A phenylalanine sits beside a leucine on an otherwise acidic loop of the target, a bacterial phage ABA sandwich domain-containing protein. This loop and the neighbouring helices form the site, which an 82-residue minibinder covers with its β-strands.

Target sequence: MASLSTWYHVSFDDDKIYRDVKPPNGEGWNDQLYWKDIIRVCFKIGEDLFDNDEFYIFTDKQEASYLIPTMADGGADLWGEIINRELFDAELAIKLATGLEGLHCWPEGKL

Starting binder sequence: HNPEFRARINLKGRTVDLEVYKIDDTLYGVIASDGIEHIAKAKVIADNDDYRLYQFSLNLTLKDENGELRSKFVIIYYLVLK

Predicted starting complex, target first:
Amino acid sequence: MASLSTWYHVSFDDDKIYRDVKPPNGEGWNDQLYWKDIIRVCFKIGEDLFDNDEFYIFTDKQEASYLIPTMADGGADLWGEIINRELFDAELAIKLATGLEGLHCWPEGKL
Amino acid sequence: HNPEFRARINLKGRTVDLEVYKIDDTLYGVIASDGIEHIAKAKVIADNDDYRLYQFSLNLTLKDENGELRSKFVIIYYLVLK
């Protein structure tokens, strides 16, 4: 069973976040975004227990978000750094981990 | 020896228990559901004047409704106020 973490990679440095995605049966792709461009971050808890949880990074450089599965290689590290940079509220992140459901964004309000 | 911290997490009606232990200056989480225990080493993700935040991340083995073992990736926190 090929886990997502074997082909979906995220990483970051002081300035940028990188995605490097090489699906086993498809074409690979990669991109990047700047930390400074981030305007909102959302976390979605899957509706089914075994659905992957994922988060969405929104920037002021494009309308579409960057979707990152939490189980991606480096996904938890990136989520931790988003919290460390205060781009997502730490108290809300802790509450999410204790059983909240649905989609939660920071700053709060309409997307 | 006693845990530093306990939490009970509700994952879609499933109870997942966390106990945090300090062993030789290292924090470990014992995470259990359905009689299956996992151990994860903590990672410090924030450390400032007001608090330190530890993160545990792991593939948690759970039984589905048919009793078959399945995996869910979870992220769990332990917050220490200064």

All structures and effects on binding described here are computed by a model, not measured. Each mutant is made from the best design so far, initially the starting binder.

## Mutant 1: positions 12, 51 and 72

The binder receives K12→Y, Y51→V and K72→A. K12 hydrogen-bonds to the backbone of target G46 and E47, and Y51 grazes target A90. K72 hydrogen-bonds to the backbone of target L49 and D51 and forms a salt bridge with target D53.

The mutant is expected to be a much weaker binder, and it cannot be placed reliably on the target. Removing both lysines from the acidic loop is a plausible cause, though no substitution is tested alone.

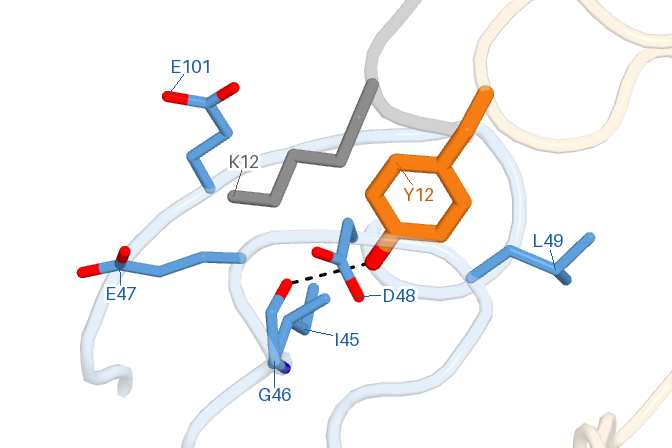
K12→Y beside target G46, E47, D48 and L49, with the old side chain gray, the new one orange and target residues blue. Dashes in these pictures mark polar contacts in a single prediction; the text counts only contacts that most of the models share.

## Mutant 2: position 62

L62→K replaces a binder leucine that rests against target L49 and F50. A much weaker binder is expected, with no dependable bound structure. Although the loop is acidic overall, this patch is hydrophobic and probably offers a charged amine nothing in exchange for its lost water.

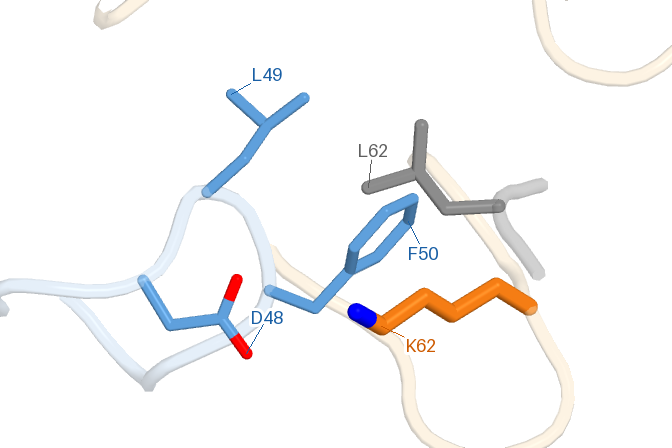
L62→K with target D48, L49 and F50.

## Mutant 3: positions 11, 73 and 79

This mutant combines L11→G, F73→M and L79→M. In the binder, L11 brushes target L49, F73 lies against target T70, M71 and A76, and L79 meets target I94.

It is expected to bind far more weakly, and its placement is uncertain. Glycine may loosen the first strand, and flexible methionines may fit less snugly than the side chains they replace.

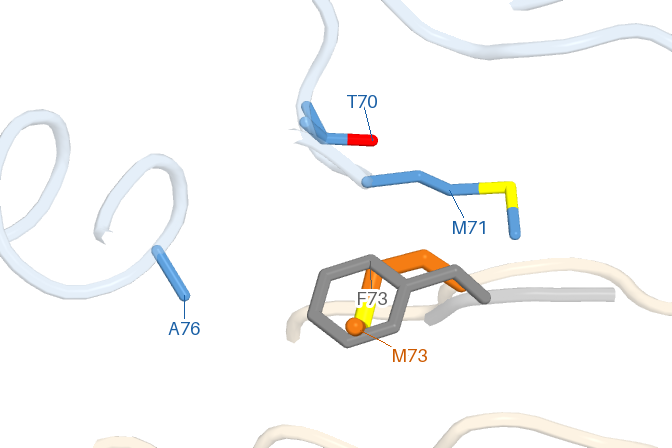
F73→M with target T70, M71 and A76.

## Mutant 4: positions 9, 55 and 72

I9→E changes a contact with target T98, Q55→T a hydrogen bond to the backbone of target A76, and K72→Y the partner of target D53. The prediction is a much weaker binder with no settled position. Threonine may be too short for glutamine's bond and tyrosine lacks lysine's charge, but the effects cannot be separated.

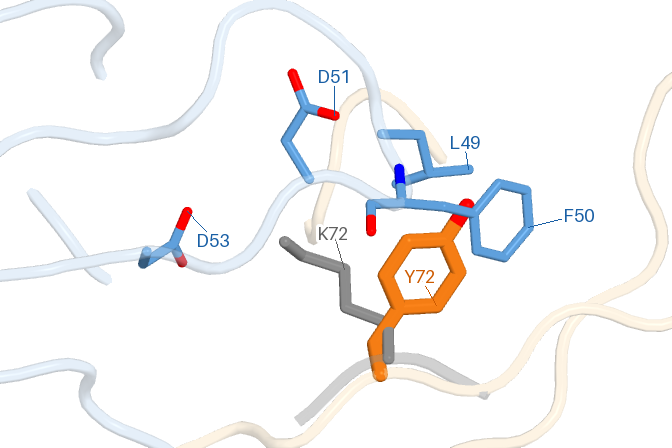
K72→Y laid onto the earlier design's pose, near target L49, F50, D51 and D53.

## Mutant 5: position 45

I45→V trims a binder side chain that lies on target G80 and I83. The mutant is expected to be about as strong a binder as the start, and it is not kept.

Valine retains the contact with target G80, loses I83 and gains a backbone hydrogen bond with N84. Elsewhere, binder K43, I75 and L79 lose touch with target D77, A76 and I94, respectively. The position seems to accept either β-branched hydrophobic residue.

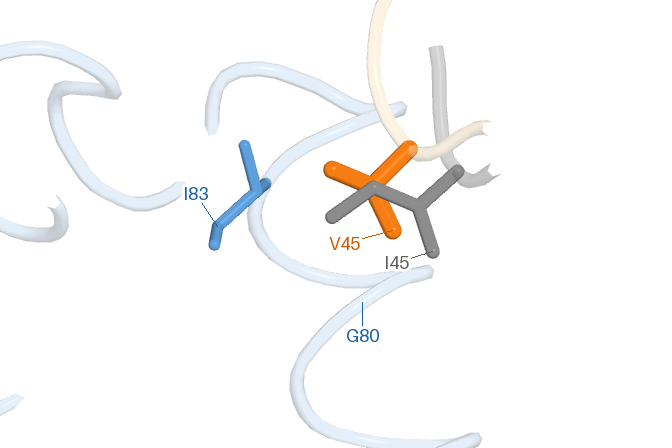
I45→V with target G80 and I83.

## Mutant 6: positions 55, 71 and 75

Here Q55→N joins S71→L and I75→M. Binder Q55 bonds to the backbone of target A76, S71 skims target F50, and I75 sits on target T70 and A76.

This is expected to be a far weaker binder, and no trustworthy complex emerges. Asparagine keeps the amide but shortens its reach, which is one possible contributor.

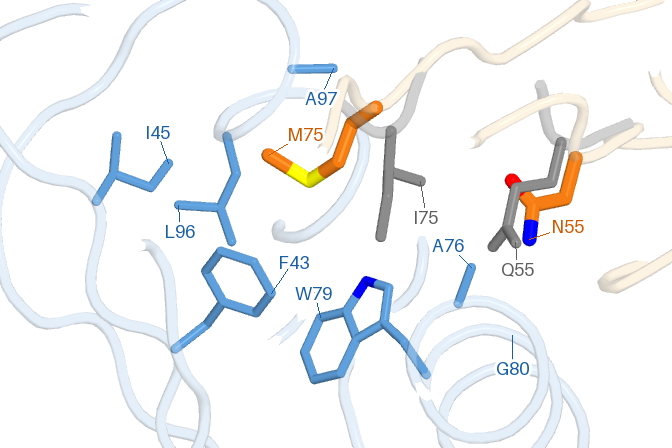
I75→M and Q55→N among target residues including A76, W79, G80 and A97.

## Mutant 7: positions 36, 55 and 73

The substitutions are I36→E, Q55→E and F73→Y. Binder I36 has no lasting target contact, while Q55 and F73 both meet target A76.

Binding is expected to be much weaker, and the geometry is unresolved. A charged glutamate cannot donate a hydrogen bond as glutamine does, and tyrosine's hydroxyl may be awkward to accommodate.

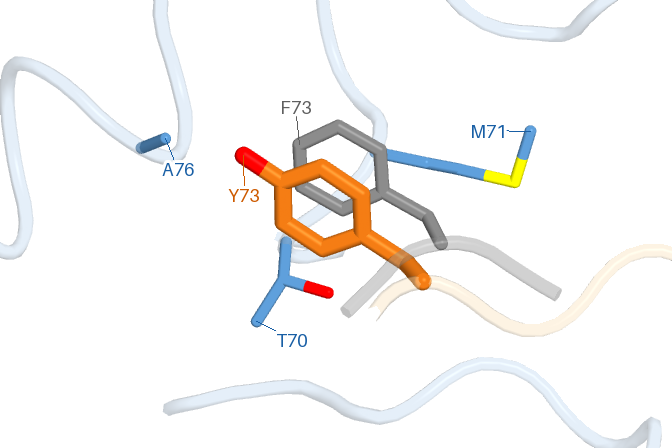
F73→Y laid onto the earlier design's pose, near target T70, M71 and A76.

## Mutant 8: positions 70, 73 and 76

R70→V, F73→M and I76→M all fall on the binder's sixth strand. R70 leans on target F50, F73 covers target T70, M71 and A76, and I76 makes no regular contact.

The mutant is expected to be a much weaker binder, without a credible binding mode. Losing arginine's long chain or the aromatic ring could each reduce packing.

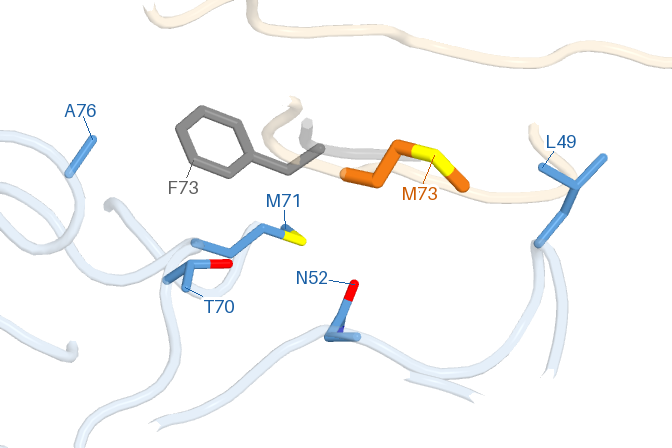
F73→M with target L49, N52, T70, M71 and A76.

## Mutant 9: positions 57, 70 and 71

S57→W, R70→W and S71→M introduce bulky side chains. Binder S57 lightly touches target A76, while R70 lies against target F50 and S71 just reaches it.

A far weaker binder is predicted, with no clear placement. Large residues in place of the serines may hold the sheet away from the target.

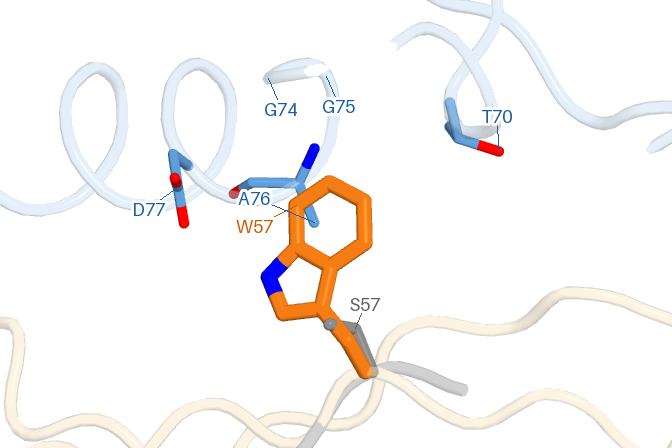
S57→W laid onto the earlier design's pose, near target T70, G74, G75, A76 and D77.

## Mutant 10: position 73

F73→T alone replaces the ring that covers target T70, M71 and A76. The result is expected to be a much weaker binder, and it cannot be positioned with confidence.

Here the loss belongs to one substitution. Small, polar threonine probably cannot cover this patch, which suggests that changing F73 may also contribute in mutants 3, 7 and 8.

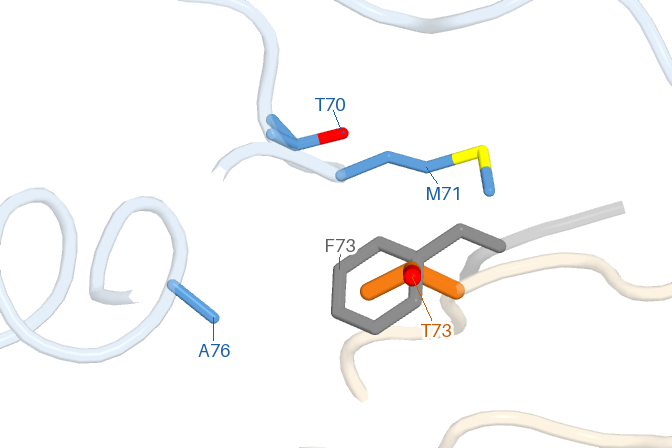
F73→T with target T70, M71 and A76.

## Mutant 11: positions 9, 46 and 72

This mutant carries I9→T, A46→E and K72→N. Binder I9 contacts target T98, A46 grazes target N84, and K72 pairs with target D53.

It is expected to bind much more weakly, and its contacts are uncertain. Removing a positive charge while adding a negative one plausibly suits this acidic site poorly.

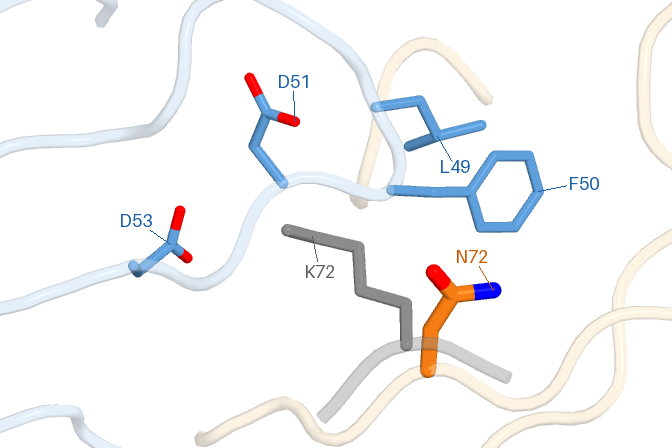
K72→N laid onto the earlier design's pose, near target L49, F50, D51 and D53.

## Mutant 12: positions 53, 72 and 75

L53→I alters the contact with target I94, K72→H the bonds to the acidic loop, and I75→V the packing against target T70 and A76. The expectation is a far weaker binder, with no reliable structure for the complex. Histidine is shorter than lysine and mostly uncharged, although the conservative substitutions may matter too.

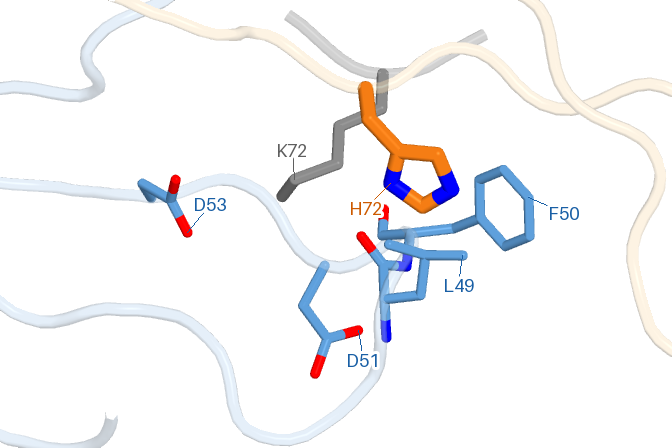
K72→H laid onto the earlier design's pose, near target L49, F50, D51 and D53.

## Mutant 13: positions 12, 45 and 78

K12→G comes with I45→V and Y78→V. Binder K12 bonds to the backbone of target G46 and E47, I45 rests on target G80 and I83, and Y78 has no persistent partner on the target.

The mutant is expected to be a weaker binder. G12 merely brushes target L49, while V45 meets target G80, I83 and N84. Binder N10 and Q55 gain hydrogen bonds to target A97 and G80, but Y77 and L79 lose contact with target A97 and I94. Since I45→V alone is about neutral, the missing lysine is the likeliest cause, though Y78→V is not excluded.

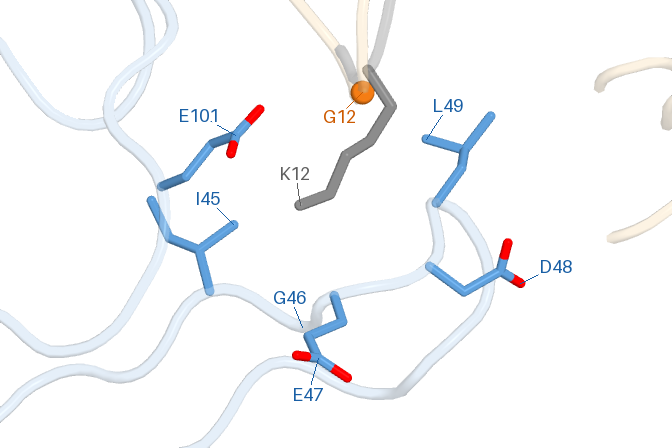
K12→G with target G46, E47, D48, L49 and E101.

## Mutant 14: positions 62, 72 and 73

L62→I, K72→Y and F73→I act on adjoining parts of the interface. Binder L62 and K72 both lie against target L49 and F50, with F73 on target T70, M71 and A76.

A much weaker binder is expected, and its orientation is undetermined. The charge at 72 and the ring at 73 disappear together, and either loss could contribute.

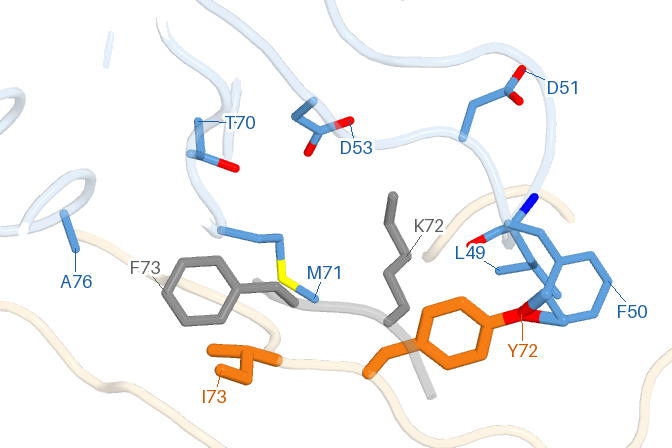
K72→Y and F73→I with target L49, F50, D51, D53, T70, M71 and A76.

## Mutant 15: position 10

N10→T changes a residue of the binder's first strand that only skims target T98 and G99. This mutant is expected to be a stronger binder and becomes the best design so far.

T10 touches the same residues just as lightly, so its own contacts do not explain the gain. Nearby, however, binder K12 acquires a salt bridge with target E101. Threonine favors β-strands and may steady the segment leading to that lysine.

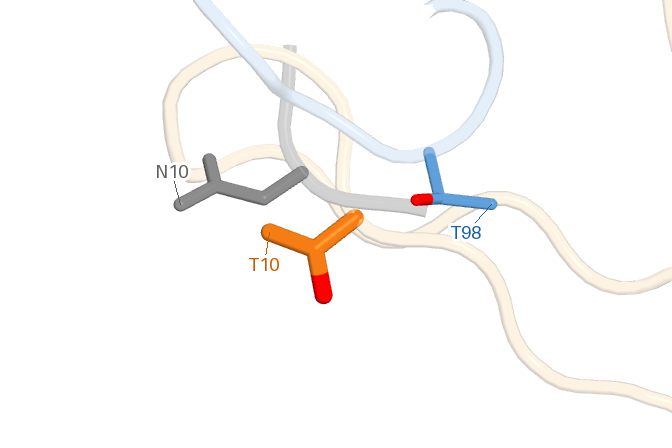
N10→T with target T98.

## Mutant 16: positions 45, 46 and 77

I45→F, A46→I and Y77→Q are added to the design carrying T10. Binder I45 lies on target G80 and I83, and A46 grazes target N84. Y77 hydrogen-bonds to target W79 and nestles against target I83, I94 and A97.

The mutant is expected to be a far weaker binder, with no convincing bound arrangement. Glutamine can hydrogen-bond but lacks tyrosine's broad ring, and phenylalanine may crowd the target helix.

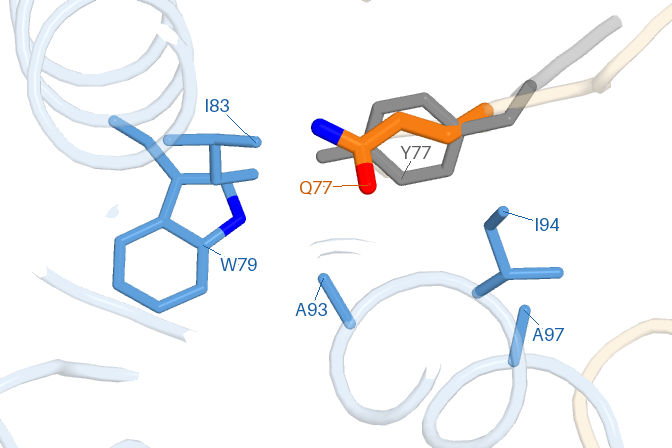
Y77→Q with target W79, I83, A93, I94 and A97.

## Mutant 17: positions 43, 46 and 49

The substitutions are K43→S, A46→L and D49→K. Binder K43 forms a salt bridge with target D77, A46 just reaches target N84, and D49 sits in a loop without regular target contact.

A much stronger binder is expected, and all three are carried forward. L46 now packs against target I83 and N84. Neither S43 nor K49 holds a target contact, but binder K41 takes over the bridge to target D77. Binder L11 also settles on target L49, and the backbone of binder I45 bonds to target N84. Fuller coverage of the helix is a likely benefit, and the charge reversal may suit the acidic target, but neither is isolated.

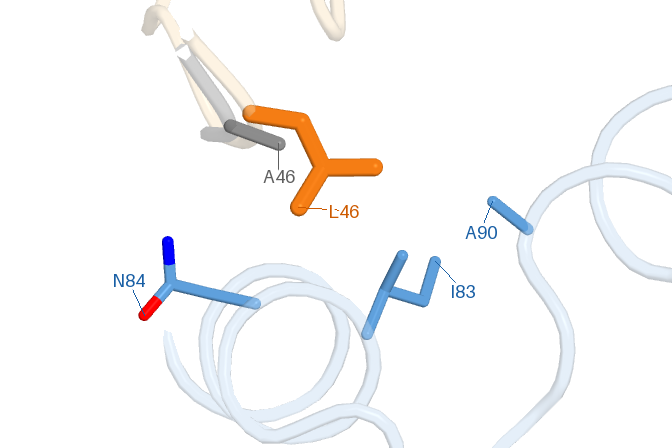
A46→L with target I83, N84 and A90.

## Mutant 18: positions 45, 76 and 79

I45→V is now paired with I76→F and L79→R. In the best design so far, I45 contacts target G80, I83 and N84, I76 brushes target A97, and L79 no longer has a stable contact.

The mutant is expected to be a stronger binder and is kept. R79 forms a salt bridge with target E91, while V45 and F76 preserve their predecessors' contacts. Binder I9 gains packing on target A97 as Y77 loses it, and T10 gains a backbone hydrogen bond with target A97 and packing on target T98. The new charge pair and the closer first strand may both help, though no single substitution can be credited.

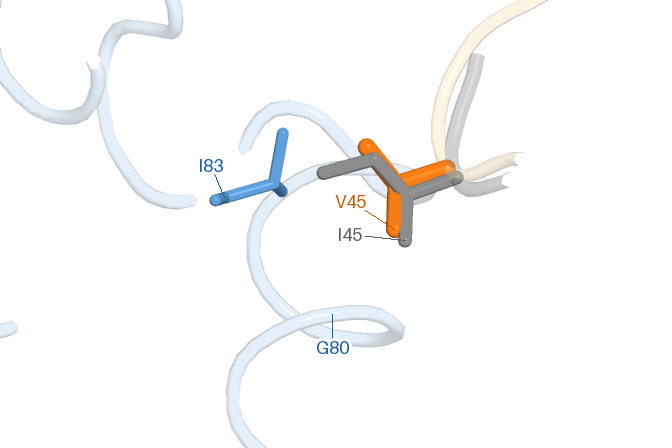
I45→V with target G80 and I83.

## Mutant 19: position 53

L53→W enlarges a binder residue that rests on target I94. It is expected to give a much weaker binder and is not kept.

Tryptophan reaches target A90 and E91 as well as I94. However, binder T10 loses its backbone hydrogen bonds to target A97 and G99, and I9 leaves target A97. Binder K12 and G13 instead bond to the backbone of target A97 and T98, and K12 gains a salt bridge with target D53. The large ring appears to shift the binder and disturb the first strand's pairing, a cost that the extra contacts do not repay.

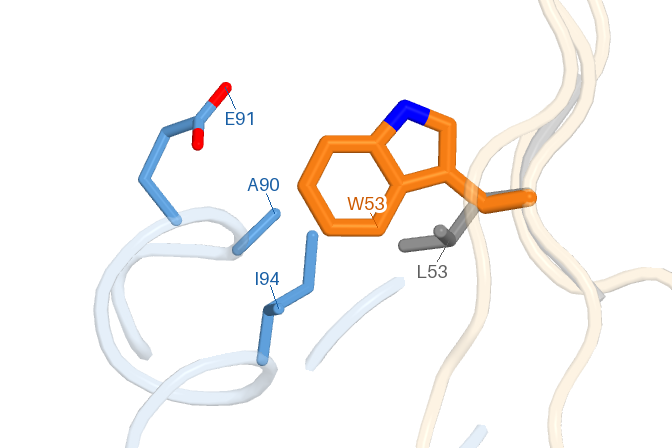
L53→W with target A90, E91 and I94.

## The resulting design

The best design overall is mutant 18, which is expected to be a much stronger binder than the start and has a confidently predicted interface. It carries N10→T, K43→S, I45→V, A46→L, D49→K, I76→F and L79→R.

Final binder sequence: HNPEFRARITLKGRTVDLEVYKIDDTLYGVIASDGIEHIAKASVVLDNKDYRLYQFSLNLTLKDENGELRSKFVIFYYRVLK

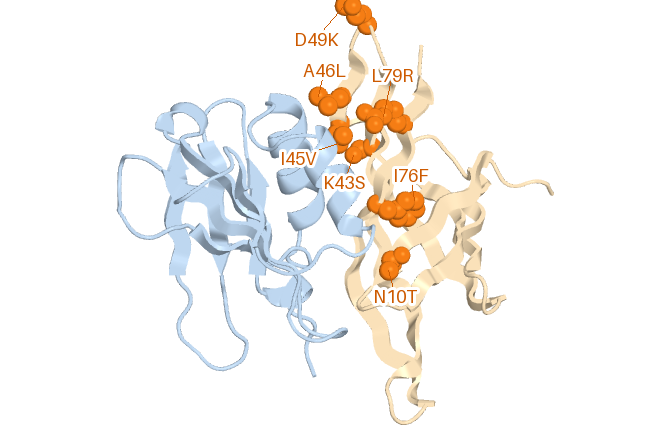
The whole final complex, with the target pale blue, the binder pale orange and side chains that differ from the start as orange spheres.

At the target's acidic loop, the predictions favor hydrophobic packing flanked by long, positive side chains. Binder L62 covers target L49 and F50, while K12 and K72 bond to the loop's backbone and pair with target E101 and D53. Every mutant lacking K72 is predicted to bind much more weakly, although each carries other substitutions too.

Across the middle of the site, the favored binder keeps phenylalanine at 73 against target T70, M71 and A76, glutamine at 55 for the backbone of target A76, and tyrosine at 77 for target W79 and its hydrophobic neighbours. Medium-sized aliphatic residues at binder positions 45, 46, 53 and 75 suit the helices, and positive residues at 41 and 79 meet target D77 and E91. Threonine at 10 is favored where the binder's backbone pairs with target A97 and G99.

The clearest things to avoid, each shown by a single substitution, are lysine at the hydrophobic position 62, a small polar residue such as threonine at 73, and the bulk of tryptophan at 53. With less certainty, the predictions also argue against adding acidic residues or removing the lysines that hold the loop.